# Designing an antibody against a Chloroflexota pyridoxamine 5'-phosphate oxidase N-terminal domain-containing protein

Our target was this protein, possibly just one domain of it: MQLDKIEEIVALNNSAVFTTFRRNGAVQMSIVTVGVLNNGVAFTISPGSAKLSNLRRNPRCSLMVSQSDWRDYAVLEGNAQILSPDTTSIEELRLTLREVYRAGSGKEHPDWEEFDQAVKEDRRSAIIVVPEHIYYGNAG

We started from this antibody Fv, numbered sequentially along each chain: VH: DVKLQESGGGLVQPGGSLKLSCAASGFTFNYNLMSWVRQTPEKRLEWVAYIIVLVGSTYYPDTVKGRFTISRDNAKNTLYLQMNSLKEDTAMYYCARATYSPYKGYGLAVWGAGTTVTVSS VL: DIQMTQSPSSLSASLGGKVTITCKASQDTDNELAWYQHKPGKGPRLLIHYASTLHPGIPSRFSGSGSGRDYSFSISNLEPEDIATYYCLQLARGLTFGGGTKLEIK

Every structure and outcome here was predicted by a model, and none was measured experimentally.

## 1. Heavy-chain A98E

Our first mutant, heavy-chain A98E, ranked lower than the start. It put an acid in place of a small CDR-H3 side chain, but neither design could be placed reliably on the target, so contacts could not tell us why. We kept the start.

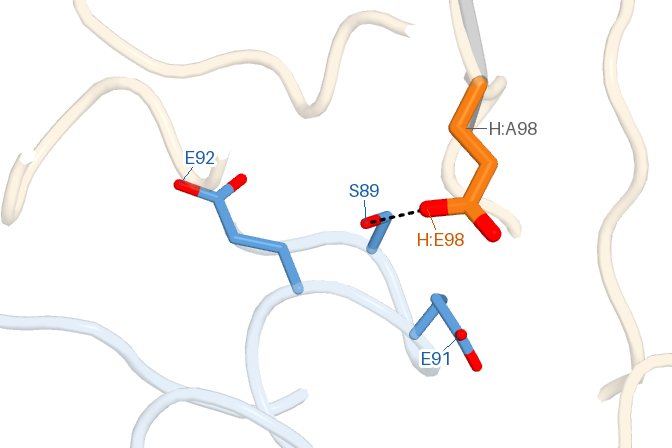
Heavy-chain A98E near target Ser89, Glu91 and Glu92, with the old binder overlaid on the new pose, the old side chain gray, the new orange and the target blue. Dashes in these pictures mark polar contacts in a single prediction; the text counts only contacts that most of the models share.

## 2. Heavy-chain G56S, light-chain D30L

Pairing heavy-chain G56S with light-chain D30L was predicted to be deleterious. CDR-H2 lost a flexible glycine and CDR-L1 lost a charge. With the pose still uncertain, we could blame neither swap, and the start stayed.

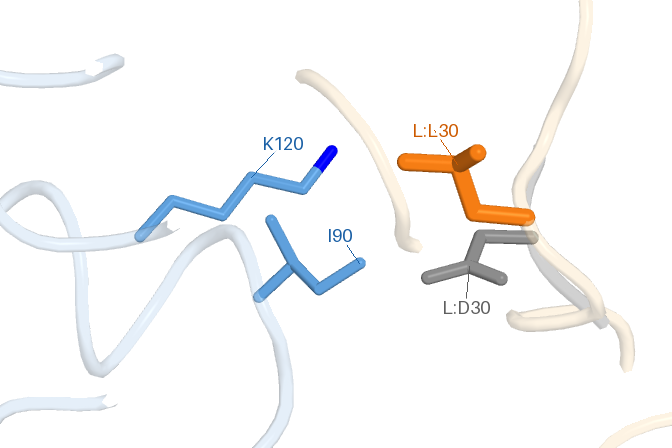
Light-chain D30L with target Ile90 and Lys120.

## 3. Light-chain E32D

Light-chain E32D ranked far higher and became the best design so far. Now we had a credible pose, in which CDR-L1 Asp32 rested against target Ser89 and Ile90 and hydrogen-bonded to the Ile90 backbone.

Notice where that was: the start of a helix, where exposed backbone NH groups often welcome a carboxylate. Aspartate, one methylene shorter than glutamate, may have had just the reach to fit.

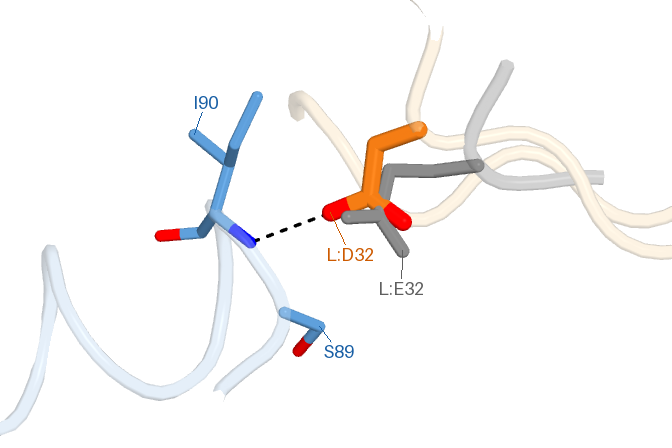
Light-chain E32D with target Ser89 and Ile90.

## 4. Heavy-chain I52L and G105S, light-chain D30S

Combining heavy-chain I52L and G105S with light-chain D30S was far inferior by the score, and the pose became uncertain again. Previously, heavy-chain Ile52 had leaned on target Glu92, while Gly105 had no lasting contact. Light-chain Asp30 had touched target Ile90 and formed a salt bridge with Lys120. Removing that charge plausibly hurt, though the swaps could not be separated.

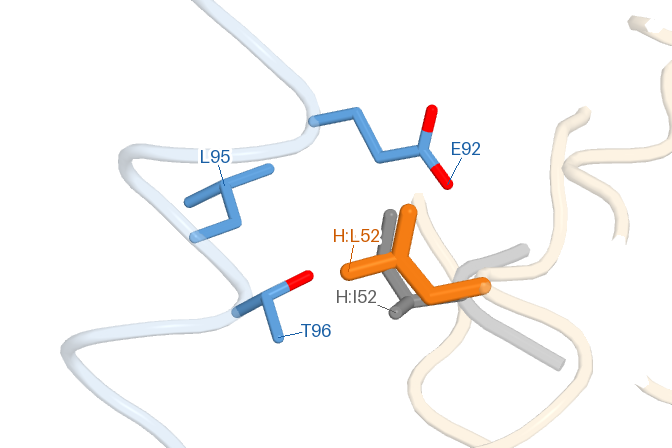
Heavy-chain I52L with target Glu92, Leu95 and Thr96.

## 5. Light-chain G94S

On its own, light-chain G94S was predicted to be neutral and was not kept. Glycine and serine both hydrogen-bonded to target Glu91 through the CDR-L3 backbone, which probably explains why the side chain mattered so little.

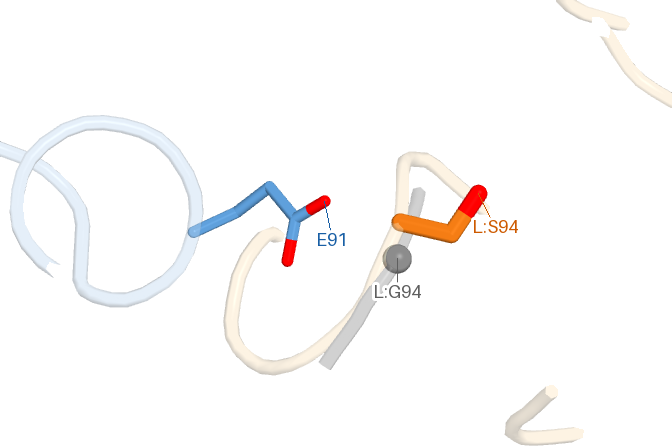
Light-chain G94S with target Glu91.

## 6. Heavy-chain L54T, light-chain R93D

The mutant carrying heavy-chain L54T and light-chain R93D ranked lower. In CDR-H2, Leu54 had covered target Gln81 and Ile128 and paired backbones with Asn39. The smaller threonine lost Gln81, touched Asn39 and Ile128, and bonded to the Asn38 backbone instead.

Light-chain Arg93 had formed a salt bridge with target Glu113, despite nearby Arg94 and Arg98. Aspartate paired with Arg94 but sat close to Glu91, apparently trading one repulsion for another. Either swap could have been responsible.

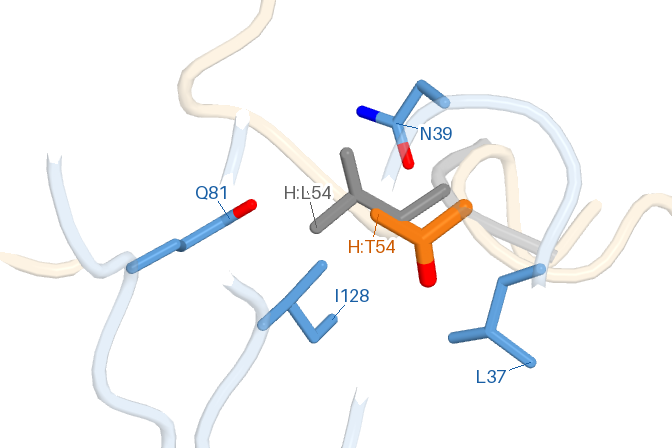
Heavy-chain L54T with target Leu37, Asn39, Gln81 and Ile128.

## 7. Heavy-chain G105T and Y106L, light-chain T29V

Together, heavy-chain G105T and Y106L and light-chain T29V were predicted to be deleterious. In CDR-H3, Thr105 grazed target Thr87 and Ser89, while Leu106 lost the tyrosine's faint touch on Thr87. Light-chain residue 29 only brushed target Ile90 either way. Heavy-chain Asn30 even gained a hydrogen bond to target Gln81, so the contacts offered no clear explanation.

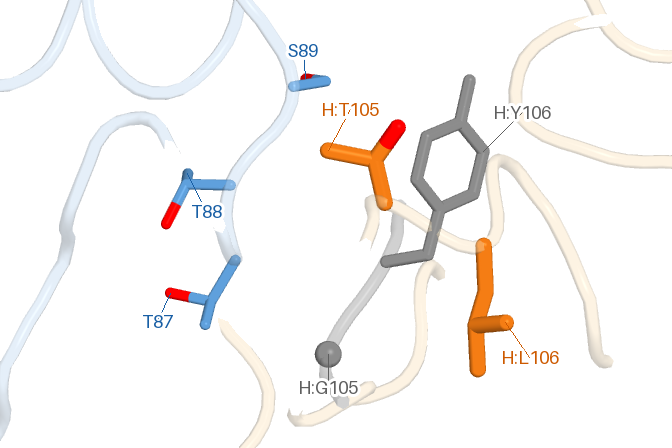
Heavy-chain Y106L and G105T with target Thr87, Thr88 and Ser89.

## 8. Heavy-chain N32K

Heavy-chain N32K ranked far lower, leaving no dependable pose. Asn32, in CDR-H1, had hydrogen-bonded to target Glu92. You might expect lysine to suit an acidic partner, but this site seemed to need a short, neutral donor.

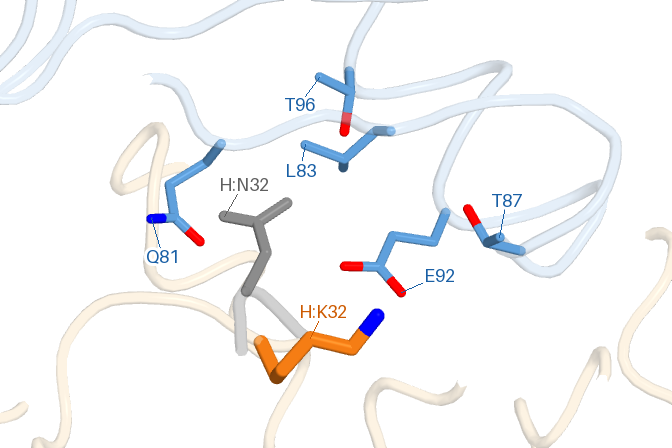
Heavy-chain N32K with target Gln81, Leu83, Thr87, Glu92 and Thr96.

## 9. Heavy-chain Y31N and G105T

Heavy-chain Y31N with G105T was inferior by the score. Asn31 lost the tyrosine's slight contact with target Gln81, and Thr105 just reached Thr87. Those small shifts explained little. Still, every mutant replacing Gly105 had ranked lower, hinting that the loop needed glycine's flexibility. The E32D mutant remained the best design so far.

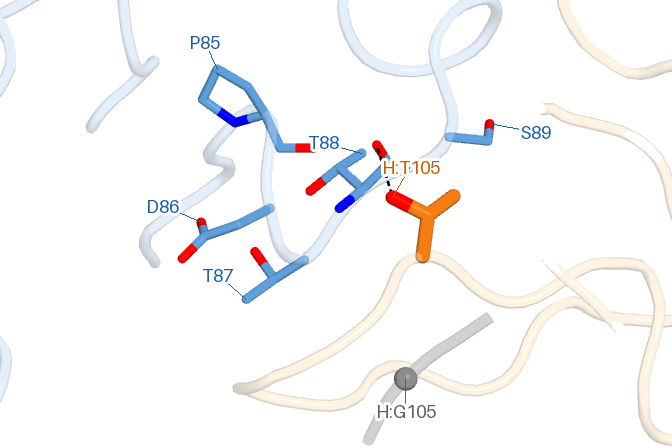
Heavy-chain G105T with the target loop from Pro85 to Ser89, the old binder overlaid on the new pose.

## 10. Heavy-chain I52L and Y100R, light-chain G94S

Heavy-chain I52L and Y100R with light-chain G94S ranked higher, and all three were carried forward. In CDR-H3, Tyr100 had lain against target Leu83 and Glu92, hydrogen-bonding to the latter. Arginine kept Leu83, formed a salt bridge with Glu92, and hydrogen-bonded to Gln81 and the Ile82 backbone.

Meanwhile, heavy-chain residue 52 moved from target Glu92 to Leu95, a more natural hydrophobic partner, and the heavy-chain Phe29 backbone bonded to target Gln81. Light-chain Ser94 kept its backbone bond to Glu91. Since G94S alone had been neutral, the heavy-chain swaps were the likelier contributors.

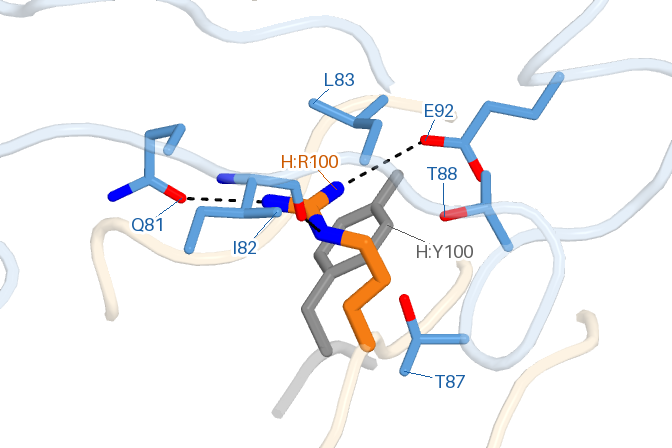
Heavy-chain Y100R with target Gln81, Ile82, Leu83 and Glu92.

## 11. Heavy-chain M34E and Y103G

Adding heavy-chain M34E and Y103G was predicted to be beneficial, and this became the best design so far. Neither position, in CDR-H1 and CDR-H3 respectively, consistently touched the target before or after. Any effect was presumably indirect, perhaps through loop shape.

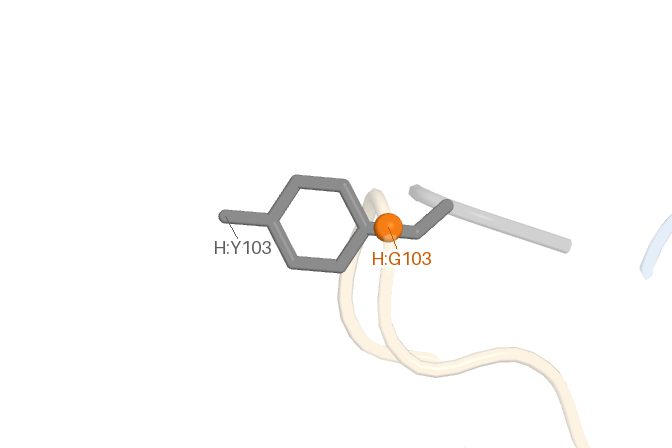
Heavy-chain Y103G, with no target residue close enough to draw.

## 12. Heavy-chain F29S, V55I and R100K

Heavy-chain F29S, V55I and R100K together were far inferior by the score. Ser29 lost the backbone bond to target Gln81. Ile55 kept target Leu37 and Glu99 and added Thr96, but gave up its backbone pairing with Asn38.

Lys100 bonded only to the target's Ile82 backbone, losing arginine's contacts with Gln81, Leu83, Thr87, Thr88 and Glu92. Heavy-chain Leu54 also lost its bond to target Asn39. Charge alone seemed a poor substitute for arginine's broad guanidinium group, although the other swaps may have contributed.

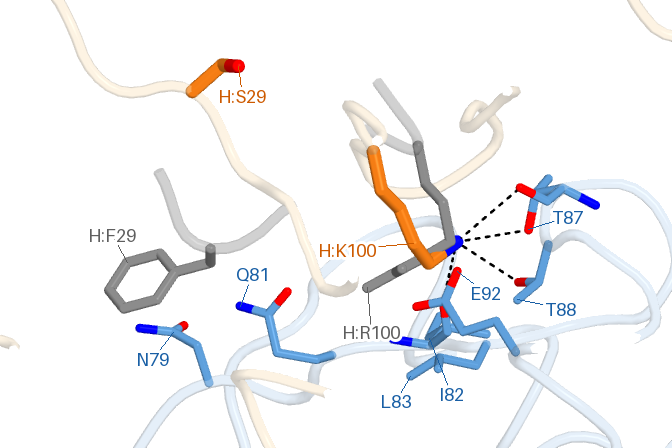
Heavy-chain R100K and F29S with target Gln81, Ile82, Leu83 and Glu92.

## 13. Light-chain D30E

Light-chain D30E ranked about level and was not adopted. Glutamate preserved both the contact with target Ile90 and the Lys120 salt bridge. Elsewhere, heavy-chain Tyr106 left target Ser89, while light-chain Arg93 moved away from the like-charged Arg98. Unlike position 32, this site apparently tolerated either acid.

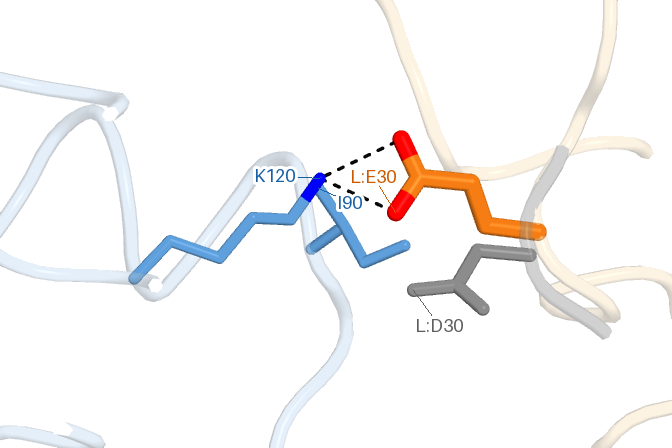
Light-chain D30E with target Ile90 and Lys120.

## 14. Heavy-chain L54G and Y106Q

Heavy-chain L54G with Y106Q ranked lower. Glycine gave up target Gln81 and Ile128 and, like threonine earlier, shifted its backbone bond from Asn39 to Asn38. Tyr106 had by now settled along target Asp86 through Ser89, a loop that glutamine only skimmed.

Heavy-chain Tyr31 gained bonds to the target's Asn39 and Gly40 backbones, but Phe29 lost its bond to Gln81, and Asn32 lost Leu83 and Glu92. Shrinking both side chains probably cost too much packing.

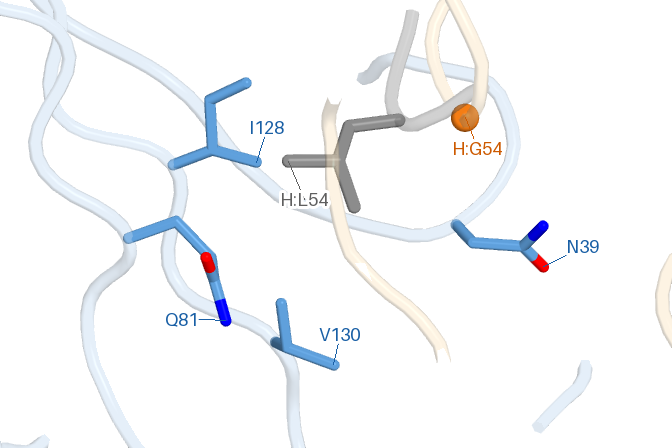
Heavy-chain L54G with target Asn39, Gln81, Ile128 and Val130.

## What this target wants

The overall best was mutant 11, which ranked far higher than the start and had a confidently predicted interface. It carried light-chain E32D and G94S, and heavy-chain M34E, I52L, Y100R and Y103G: VH: DVKLQESGGGLVQPGGSLKLSCAASGFTFNYNLESWVRQTPEKRLEWVAYILVLVGSTYYPDTVKGRFTISRDNAKNTLYLQMNSLKEDTAMYYCARATRSPGKGYGLAVWGAGTTVTVSS VL: DIQMTQSPSSLSASLGGKVTITCKASQDTDNDLAWYQHKPGKGPRLLIHYASTLHPGIPSRFSGSGSGRDYSFSISNLEPEDIATYYCLQLARSLTFGGGTKLEIK

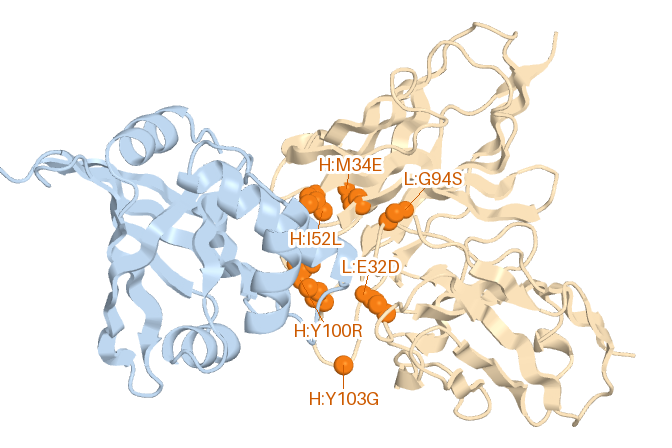
The final complex, target pale blue and binder pale orange, with changed side chains as orange spheres.

So what did the predictions favor? In the light chain, they favored aspartate at 32 against the helix start at target Ile90, and either acid at 30 facing Lys120. The CDR-L3 backbone held target Glu91, with glycine or serine at 94.

In the heavy chain, they favored a short, neutral Asn32 at target Glu92. With less certainty, because the swaps came in groups, they favored Arg100 spanning target Gln81 and Glu92, Leu52 on Leu95, Leu54 over Gln81 and Ile128, and aromatic Tyr106 along the Asp86 to Ser89 loop.

The clearest things to avoid were glutamate at light-chain 32 and lysine at heavy-chain 32. More tentatively, the predictions argued against removing the charge at light-chain 30 and, in the heavy chain, against shrinking residues 54 or 106, replacing Gly105, or putting lysine at 100.